The binder covers a patch of loops and neighboring helices on the low molecular weight protein arginine phosphatase from Bacillota. The binder is a nanobody (VHH), and residues are numbered sequentially along each chain, not by an antibody scheme. All structures and binding outcomes here are computational predictions, and none comes from an assay.

Target sequence: MRILFVCTGNTCRSPMAAALMRRELDKRGAGNIIIDSAGLAAFGQPASPNAVAAIEELGGGYSQILKEHKSSTVTREMLEQSDIIAVMSDSHAKAVIELGADPERVRVLAGDGNGIADPFSGDINVYRQTRDQLEKAVRDLADDVIKNEE

Starting nanobody: QVQLQESGGGLVQAGGSLRLTCALSERTSNIIALGWFRQPPGKEREFVASLLLDIGFIHYTDSVKGRFTISRDNAENTLYLQMNSLKTEDTAVYYCAAEARSEYDPGGEEVYWGQGTQVTVSS

Here is the predicted structure of the unmutated complex.
């Protein structure tokens, strides 16, 4: 199974979500699930320093995923290879579907269409709020993924 | 290889307009996205606007929404940034960028940058 997290720049929300999902699945012993992230317009940028710091606060070494991160633009191949495409908002969902994603594989995080807040240009407190939203959304997604593996 | 050349920068009064042009050296099917970045004096280079070529997805940084418009002319292989209602905070070196799929590493991407064009907005 492969899960792809998608946001716009792939420097904040989607790499944070990937790190949080890896942390959650490690807690559950689900090491066979592949986690990746991408953006709609990436240009090879590093993860935001505040995203690194927000994940570092949780410990366990998961911030290393962000420290090594280089943003990557989503491709049709990534979408086709992914069993779940987790997006941050309805507009991201529309974009990945237009790129060729199977709508049945697309999940909007937070579940109500409000999406995950974009912390871009915010201070560490804004990134902490986004992290907390993502942590809850990731736990809910992990519940669904592990239930459906059975 | 893609080479990028910016033009259209200059000095303009606050409230004025400029149109930046980025000429791409070659047409290539491996370009995924085109974009504009800027580097204000003494600051890191920051994102301004982008265009995902396949579906025409456009994104702007919040500070330029409603004032700047990214567009391209595929026939002339040219990317534009129309900048209206300019503010002194828009003063920066502006760079165009192209993100392409690597021909040498199928899972890799390469980013090509222009040399930049100076935009100065005076009060």
């Amino acid at each position: 199974m492969r899960i792809l997290f998608v946001c716009t720049g792939n420097t904040c929300r989607s790499p944070m979500a990937a790190a949080l999902m890896r942390r959650e699945l490690d807690k559950r012993g689900a090491g066979n699930i592949i986690i990746d992230s991408a953006g709609l317009a990436a240009f090879g940028q590093p993860a935001s320093p505040n995203a690194v710091a927000a994940i570092e606060e949780l410990g366990g070494g998961y911030s290393q995923i962000l420290k090594e991160h280089k943003s990557s633009t989503v491709t049709r191949e990534m979408l086709e290879q992914s069993d779940i495409i987790a997006v941050m908002s309805d507009s991201h969902a529309k974009a990945v579907i237009e790129l060729g994603a199977d709508p049945e594989r697309v999940r909007v995080l937070a579940g109500d269409g409000n999406g995950i807040a974009d912390p871009f240009s915010g201070d560490i407190n804004v990134y902490r709020q986004t992290r907390d939203q993502l942590e809850k959304a990731v736990r809910d997604l992990a519940d669904d993924v592990i239930k459906n593996e059975e | 290889q893609v080479q990028l050349q910016e033009s259209g920068g200059g000095l303009v009064q606050a409230g004025g307009s400029l149109r930046l042009t980025c000429a791409l050296s070659e047409r290539t099917s491996n370009i995924i996205a085109l974009g504009w970045f800027r580097q204000p004096p003494g600051k890191e280079r920051e994102f301004v606007a982008s265009l995902l070529l396949d579906i025409g997805f456009i994104h702007y940084t919040d500070s330029v929404k409603g004032r700047f418009t990214i567009s391209r002319d595929n026939a002339e292989n040219t990317l534009y940034l129309q900048m209206n209602s300019l503010k002194t905070e828009d003063t920066a070196v502006y760079y165009c960028a192209a993100e392409a799929r690597s021909e040498y590493d199928p899972g890799g991407e390469e980013v090509y940058w222009g040399q930049g064009t100076q935009v100065t907005v005076s009060s």

In the starting model, binder residues Ala33, Phe37, Ser50, Ala97, Glu99 and Val111 surround target Phe43. Binder Ile32, Glu99, Arg101 and Glu109 meet a second target loop, which carries Ser72, Thr73 and Thr75. CDR2 reaches the target helices at Arg76, Ala95, Glu98 and Leu99. Each trial modifies the best design so far and is compared with it.

Trial 1 changes Glu99 to Asn and Ser102 to Asn, both in CDR3, and predicted binding is stronger. Asn99 still touches target Phe43 and hydrogen-bonds to Thr73, but it bonds to the backbone of Ala42 in place of the backbones of Phe43 and Thr73. Binder Ala33 gains contact with target Ala41, while binder Arg101 loses its salt bridge to Glu77. A short, neutral amide may suit this site better than a carboxylate, which is costly to remove from water. Residue 102 has no lasting target contact in either form, though the two effects are not separated. Both mutations are kept.

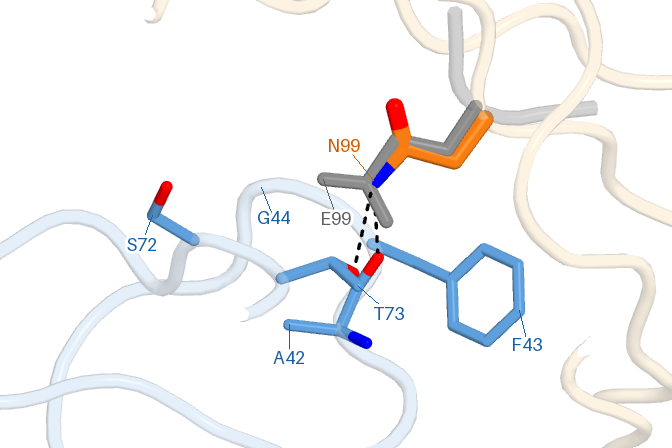
Glu99 to Asn beside target Ala42, Phe43 and Thr73, with the old side chain in gray, the new one in orange and target residues in blue. Only one of the repeated predictions is pictured each time, with dashes for its possible hydrogen bonds; a bond that most other predictions lack is treated as absent in the text.

In trial 2, Ser50 to Gln in CDR2 is predicted to be strongly deleterious. Ser50 lies against target Phe43, and the variant cannot be placed reliably on the target. Glutamine probably needs more room than the space beside the ring allows, and Ser50 stays.

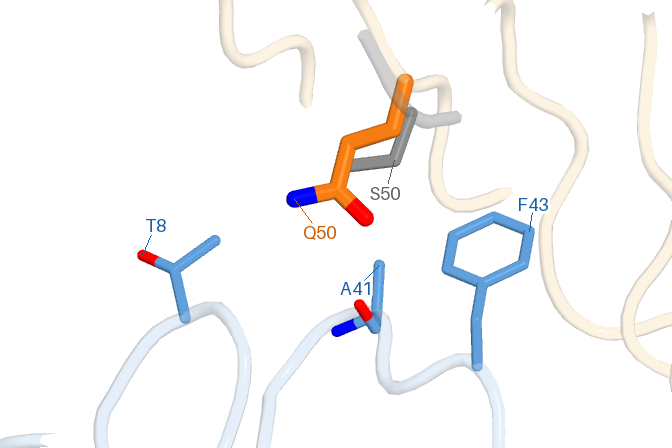
Ser50 to Gln, with target Thr8, Ala41 and Phe43.

Trial 3 combines Ile32 to Phe in CDR1 with Gly107 to Arg in CDR3, and predicted binding is much weaker. Ile32 rests on target Thr73, whereas Gly107 makes no persistent contact. The variant has no dependable binding geometry, so crowding by the ring and a change in CDR3 shape are both only possibilities. Neither mutation is kept.

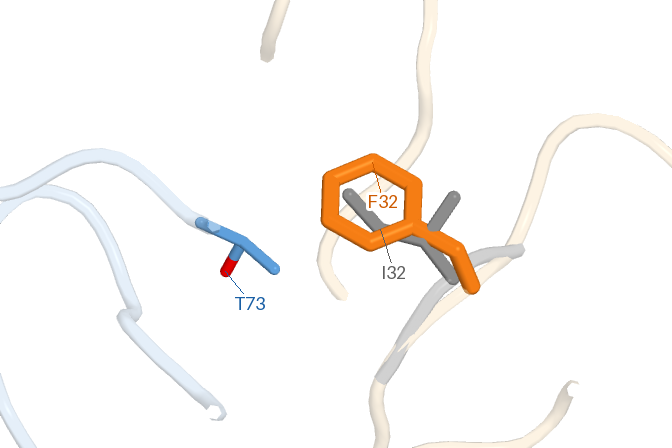
Ile32 to Phe near target Thr73, with the variant overlaid on the earlier design's pose.

Trial 4 changes Ile32 to Leu and Ala33 to Asn, and predicted binding is improved. Leu32 reaches target Thr75 as well as Thr73. Asn33 stays against Phe43, gives up Ala41 and forms a hydrogen bond to Thr73 that a methyl side chain cannot make. Binder His59 picks up target Ala41, and binder Leu52 leaves target Leu99. A closer fit to the threonine loop plausibly explains the gain, which belongs to the pair. Both mutations are carried forward.

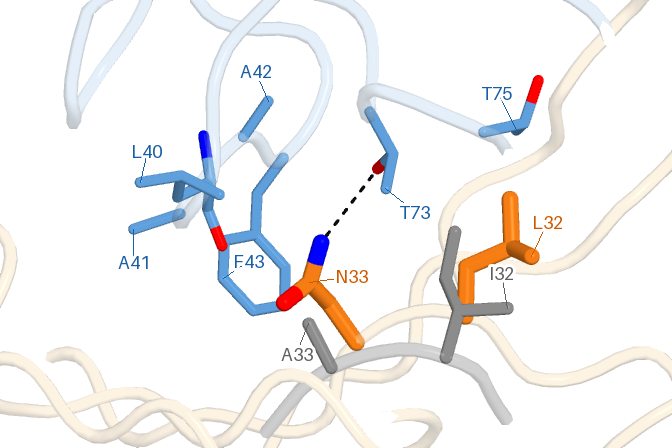
Ile32 to Leu and Ala33 to Asn, with target Ala41, Phe43, Thr73 and Thr75.

With Leu32 to Ile and Asn33 to Ile in trial 5, predicted binding is sharply reduced. No reliable complex emerges, and isoleucine cannot reproduce the Asn33 hydrogen bond to target Thr73. Since Ile32 is accommodated alongside Ala33 in earlier designs, the branched, nonpolar Ile33 is the likelier cause. Leu32 and Asn33 remain.

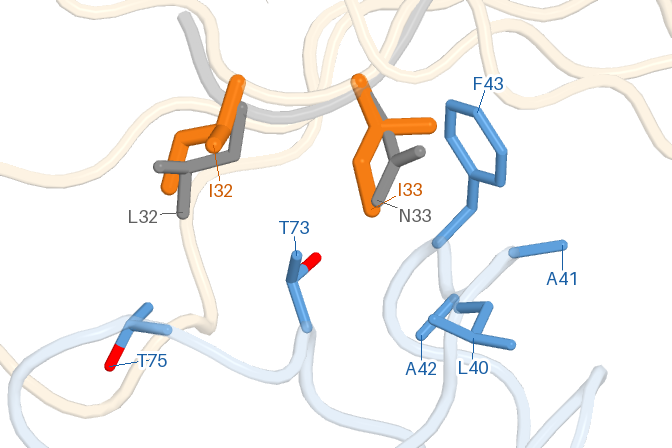
Leu32 to Ile and Asn33 to Ile, overlaid on the earlier pose, with target Phe43, Thr73 and Thr75.

Trial 6, Val111 to Ile in CDR3, is predicted to be neutral. The longer side chain touches target Gly44 in addition to Phe43, and binder Asn33 gains a hydrogen bond to the backbone of target Leu40. These added contacts bring no clear advantage, and Val111 is retained.

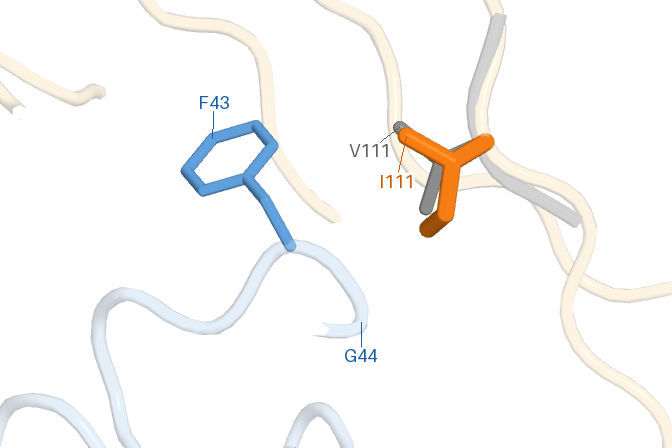
Val111 to Ile, with target Phe43 and Gly44.

Trial 7 changes Glu109 to Gln in CDR3, and predicted binding is stronger. Gln109 loses the hydrogen bond to target Ser72 but still lies against Ser72 and Thr73 and bonds to the Thr73 backbone. Binder Asn33 now bonds to the backbone of target Leu40, and framework Phe47 meets target Ala41. The two side chains are nearly the same size, so the benefit may come from removing a charge at a site of uncharged polar groups. Gln109 joins the best design so far.

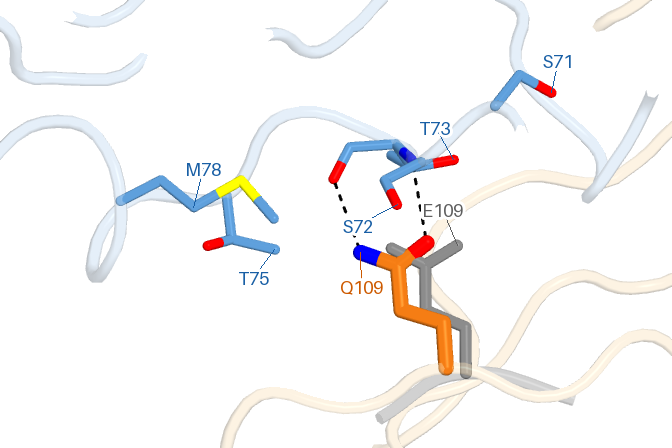
Glu109 to Gln, with target Ser72, Thr73, Thr75 and Met78.

In trial 8, Asn33 to Val together with Asp54 to Glu in CDR2 is predicted to be highly deleterious. Valine cannot supply the hydrogen bonds that Asn33 makes to target Leu40 and Thr73, whereas glutamate preserves the charge that pairs Asp54 with target Arg76. This points toward position 33, although the variant's placement is too uncertain to show its contacts. Both mutations are dropped.

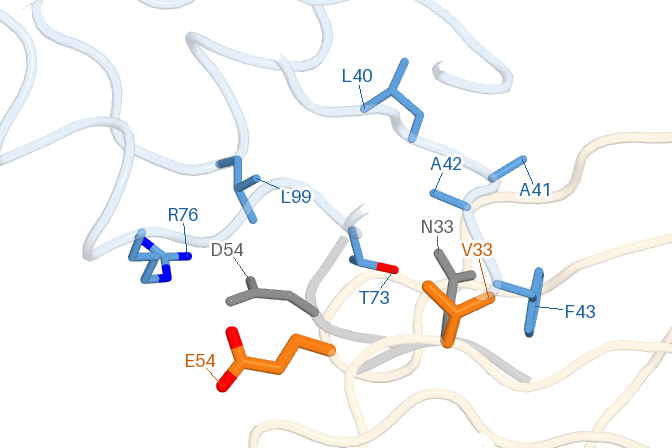
Asn33 to Val and Asp54 to Glu, overlaid on the earlier pose, with target Leu40, Phe43, Thr73, Arg76 and Leu99.

Trial 9 introduces Gly35 to Met in CDR1 and Arg101 to His in CDR3, and predicted binding is greatly reduced. Met35 presses against target Phe43, which glycine only grazes. The Arg101 salt bridge to target Glu77, present again in the best design so far, gives way to a marginal contact between His101 and Thr75. Binder Asn33 loses its Leu40 bond and Phe43 contact, and framework Phe37 separates from target Gln45. Crowding around Phe43 and the missing ion pair may both contribute, and neither mutation is kept.

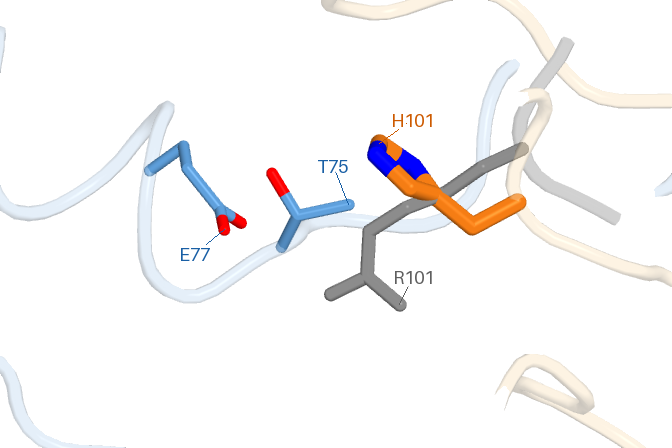
Arg101 to His, with target Thr75 and Glu77.

Trial 10 pairs Tyr104 to Arg in CDR3 with Gln109 to Glu, and predicted binding is weaker. Residue 104 has no stable target contact before or after. Glu109 recovers its hydrogen bond to target Ser72, but binder Asn33 loses its bond to the Leu40 backbone. This mirrors trial 7, though an effect of Arg104 cannot be excluded. The pair is discarded.

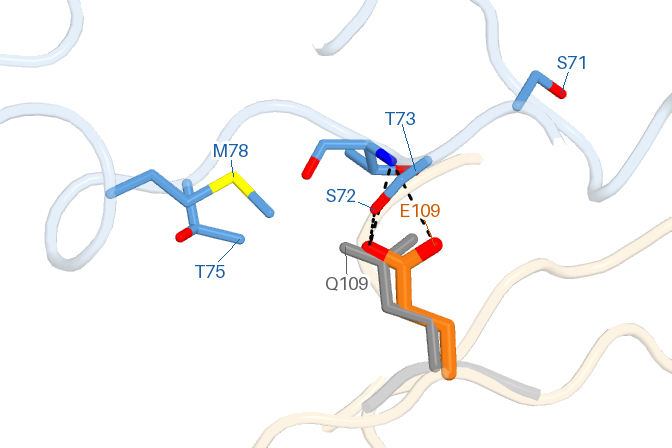
Gln109 to Glu, with target Ser71, Ser72, Thr73 and Thr75.

In trial 11, Ser50 to Val accompanies Gln109 to Glu, and predicted binding is far weaker. Val50 touches target Ala41 as well as Phe43, Glu109 again bonds to Ser72, and binder Leu52 regains target Leu99. However, binder Leu32 loses target Thr75, Asn33 loses its Leu40 bond, and Phe37 loses Gln45. The drop exceeds that in trial 10, suggesting that even modest bulk at position 50 displaces neighboring contacts. Neither mutation is adopted.

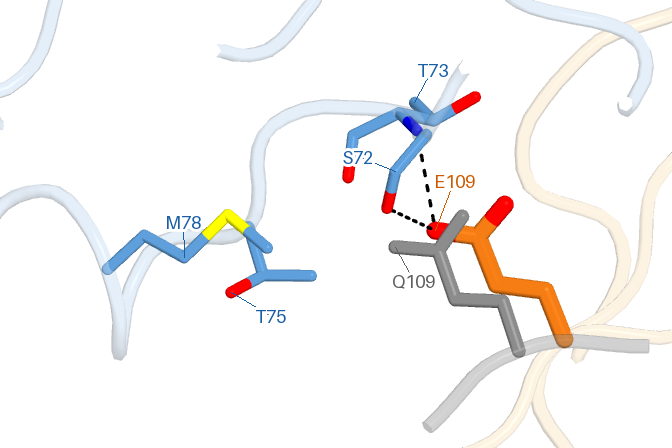
Gln109 to Glu, with target Ser72, Thr73, Thr75 and Met78.

Trial 12 changes Leu32 to Met in CDR1 and Leu52 to Ile in CDR2, a combination predicted to be strongly deleterious. Leu32 sits against target Thr73 and Thr75, while Leu52 only brushes Leu40 and Thr73. Both replacements remain hydrophobic, so shape may matter, but without a trustworthy model of the complex the cause is unresolved. Both leucines stay.

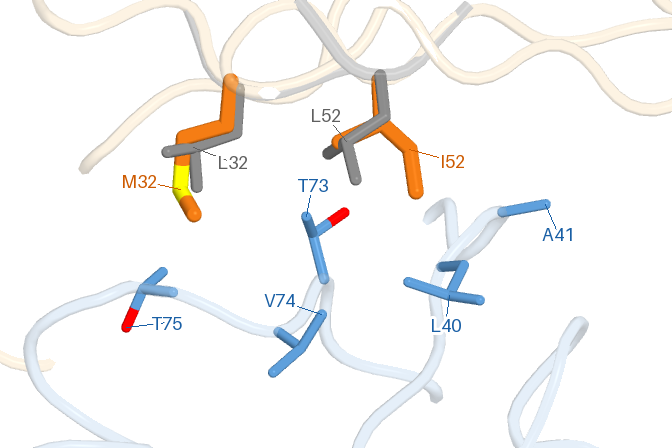
Leu32 to Met and Leu52 to Ile, overlaid on the earlier pose, with target Leu40, Thr73 and Thr75.

With Asp54 to Glu and Phe57 to Met in trial 13, predicted binding is essentially unchanged. Glu54 preserves the salt bridge to target Arg76 and the contact with Leu99. Met57 lies against target Ala95 instead of Leu40, while binder His59 takes up Leu40 and Leu52 reaches Leu99. CDR2 appears able to redistribute these contacts, and the tolerance of Glu54 here further implicates Val33 in trial 8. The mutations are not carried forward.

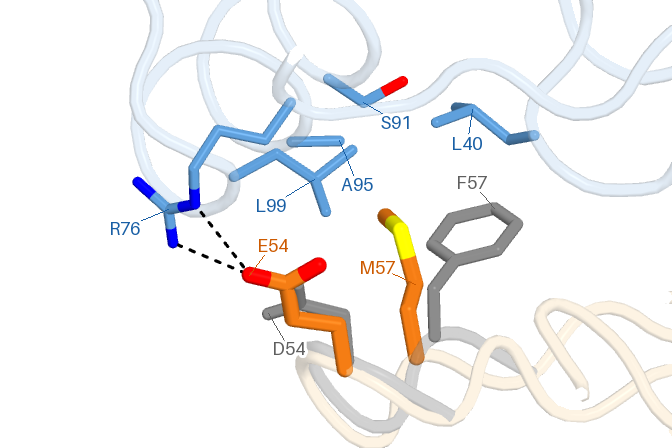
Asp54 to Glu and Phe57 to Met, with target Leu40, Arg76, Ala95 and Leu99.

Trial 14, Asp54 to Arg, is predicted to be neutral. Arg54 keeps contact with target Leu99 but replaces the salt bridge with a positive charge near Arg76, and binder Phe37 loses target Gln45. The contacts do not explain the lack of a penalty, though the ion pair may simply contribute little. Asp54 remains.

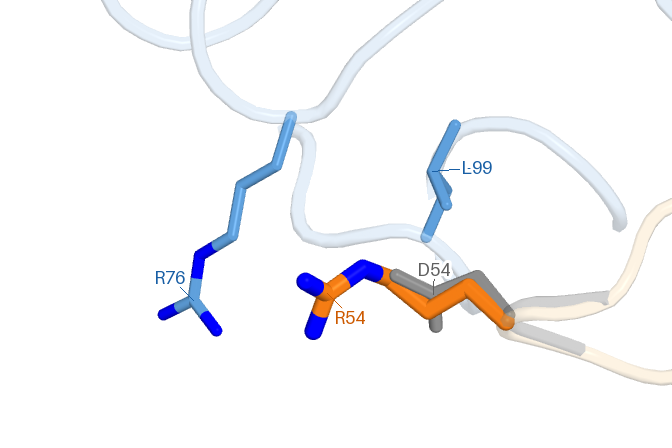
Asp54 to Arg, with target Arg76 and Leu99.

Trial 15 changes Asn33 to Ala and Gln109 to Arg, and predicted binding is much reduced. Ala33 still touches target Phe43 but lacks the hydrogen bonds to Leu40 and Thr73. Arg109 bonds to Ser72 while losing its close fit to that loop and the Thr73 backbone bond. Binder Leu52 regains target Leu99, evidently without compensating. Both mutations withdraw contacts from Thr73, so either may be responsible, and neither is kept.

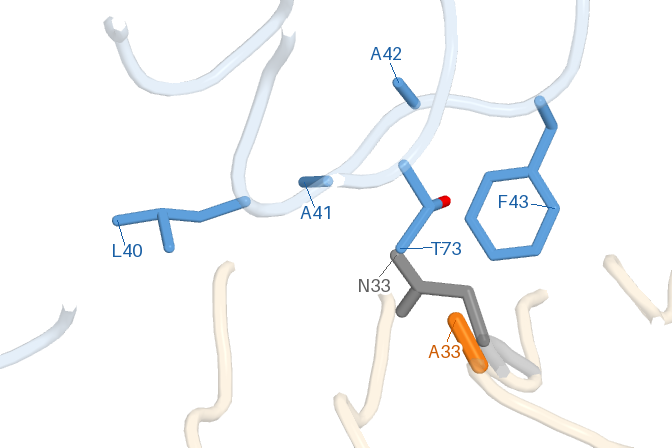
Asn33 to Ala, with target Leu40, Phe43 and Thr73.

In trial 16, Leu52 to Phe leaves predicted binding about unchanged. Where leucine only skims the surface, the ring contacts target Leu40, Thr73, Val74 and Leu99. There seems to be room for an aromatic group, but filling it offers no computed advantage, and Leu52 is retained.

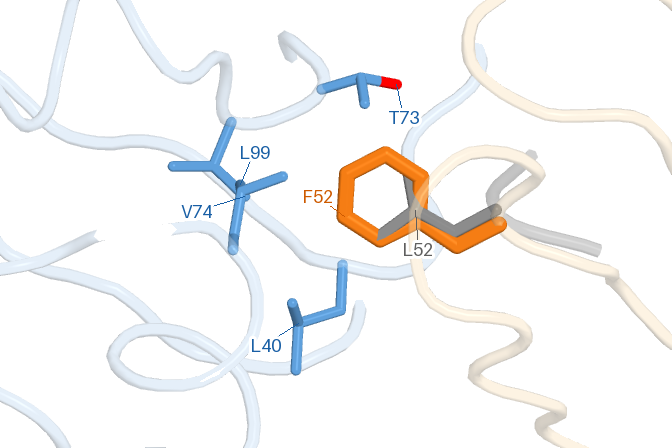
Leu52 to Phe, with target Leu40, Thr73, Val74 and Leu99.

Trial 17 combines Ser50 to Met with Asn99 to Trp, and predicted binding is much weaker. Both original residues border target Phe43, and Asn99 also hydrogen-bonds to Thr73 and the Ala42 backbone. The variant finds no well-defined position, plausibly because the large side chains overfill the space around Phe43 and remove the amide. Both mutations are rejected.

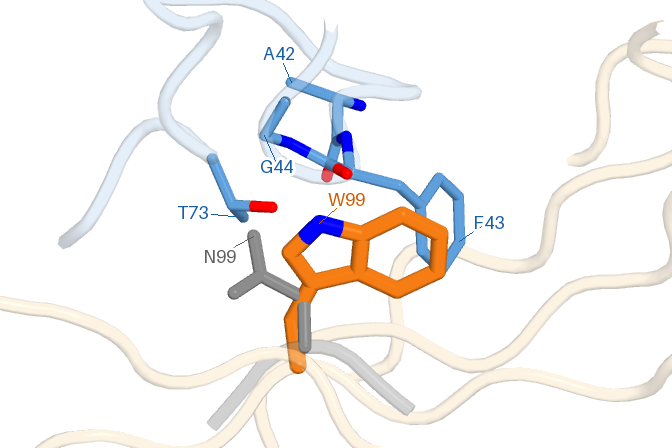
Asn99 to Trp, overlaid on the earlier pose, with target Ala42, Phe43, Gly44 and Thr73.

The best design overall is that of trial 7, which carries Ile32 to Leu, Ala33 to Asn, Glu99 to Asn, Ser102 to Asn and Glu109 to Gln. Its predicted binding is much stronger than that of the starting nanobody, and its interface is modelled with confidence.

Final nanobody: QVQLQESGGGLVQAGGSLRLTCALSERTSNILNLGWFRQPPGKEREFVASLLLDIGFIHYTDSVKGRFTISRDNAENTLYLQMNSLKTEDTAVYYCAANARNEYDPGGQEVYWGQGTQVTVSS

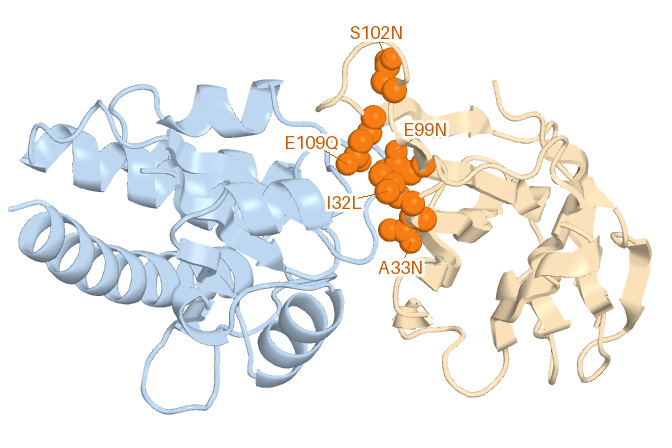
The final complex, with the target in pale blue, the binder in pale orange and side chains that differ from the start as orange spheres.

The predictions favor a binder that encloses target Phe43 without crowding it and offers neutral hydrogen-bonding groups to Thr73 and the nearby loop backbone. Binder Asn33, Asn99 and Gln109 supply those groups, with Leu32 lying across target Thr73 and Thr75. Around Phe43, the favored arrangement keeps small residues at binder positions 35 and 50, alongside the nonpolar Phe37, Ala97 and Val or Ile at 111. The salt bridge from binder Arg101 to target Glu77 may be worth preserving, although it is not tested alone.

Toward the target helices, binder Ile55 provides nonpolar contact but is never varied, while Phe52, Glu or Arg at 54, and Met57 are tolerated without predicted gain. The predictions disfavor larger side chains at 50 and glutamate at 109. On the weaker evidence of paired mutations, they also disfavor nonpolar residues at 33, Phe or Met at 32, bulk at 35 or 99, and arginine at 109.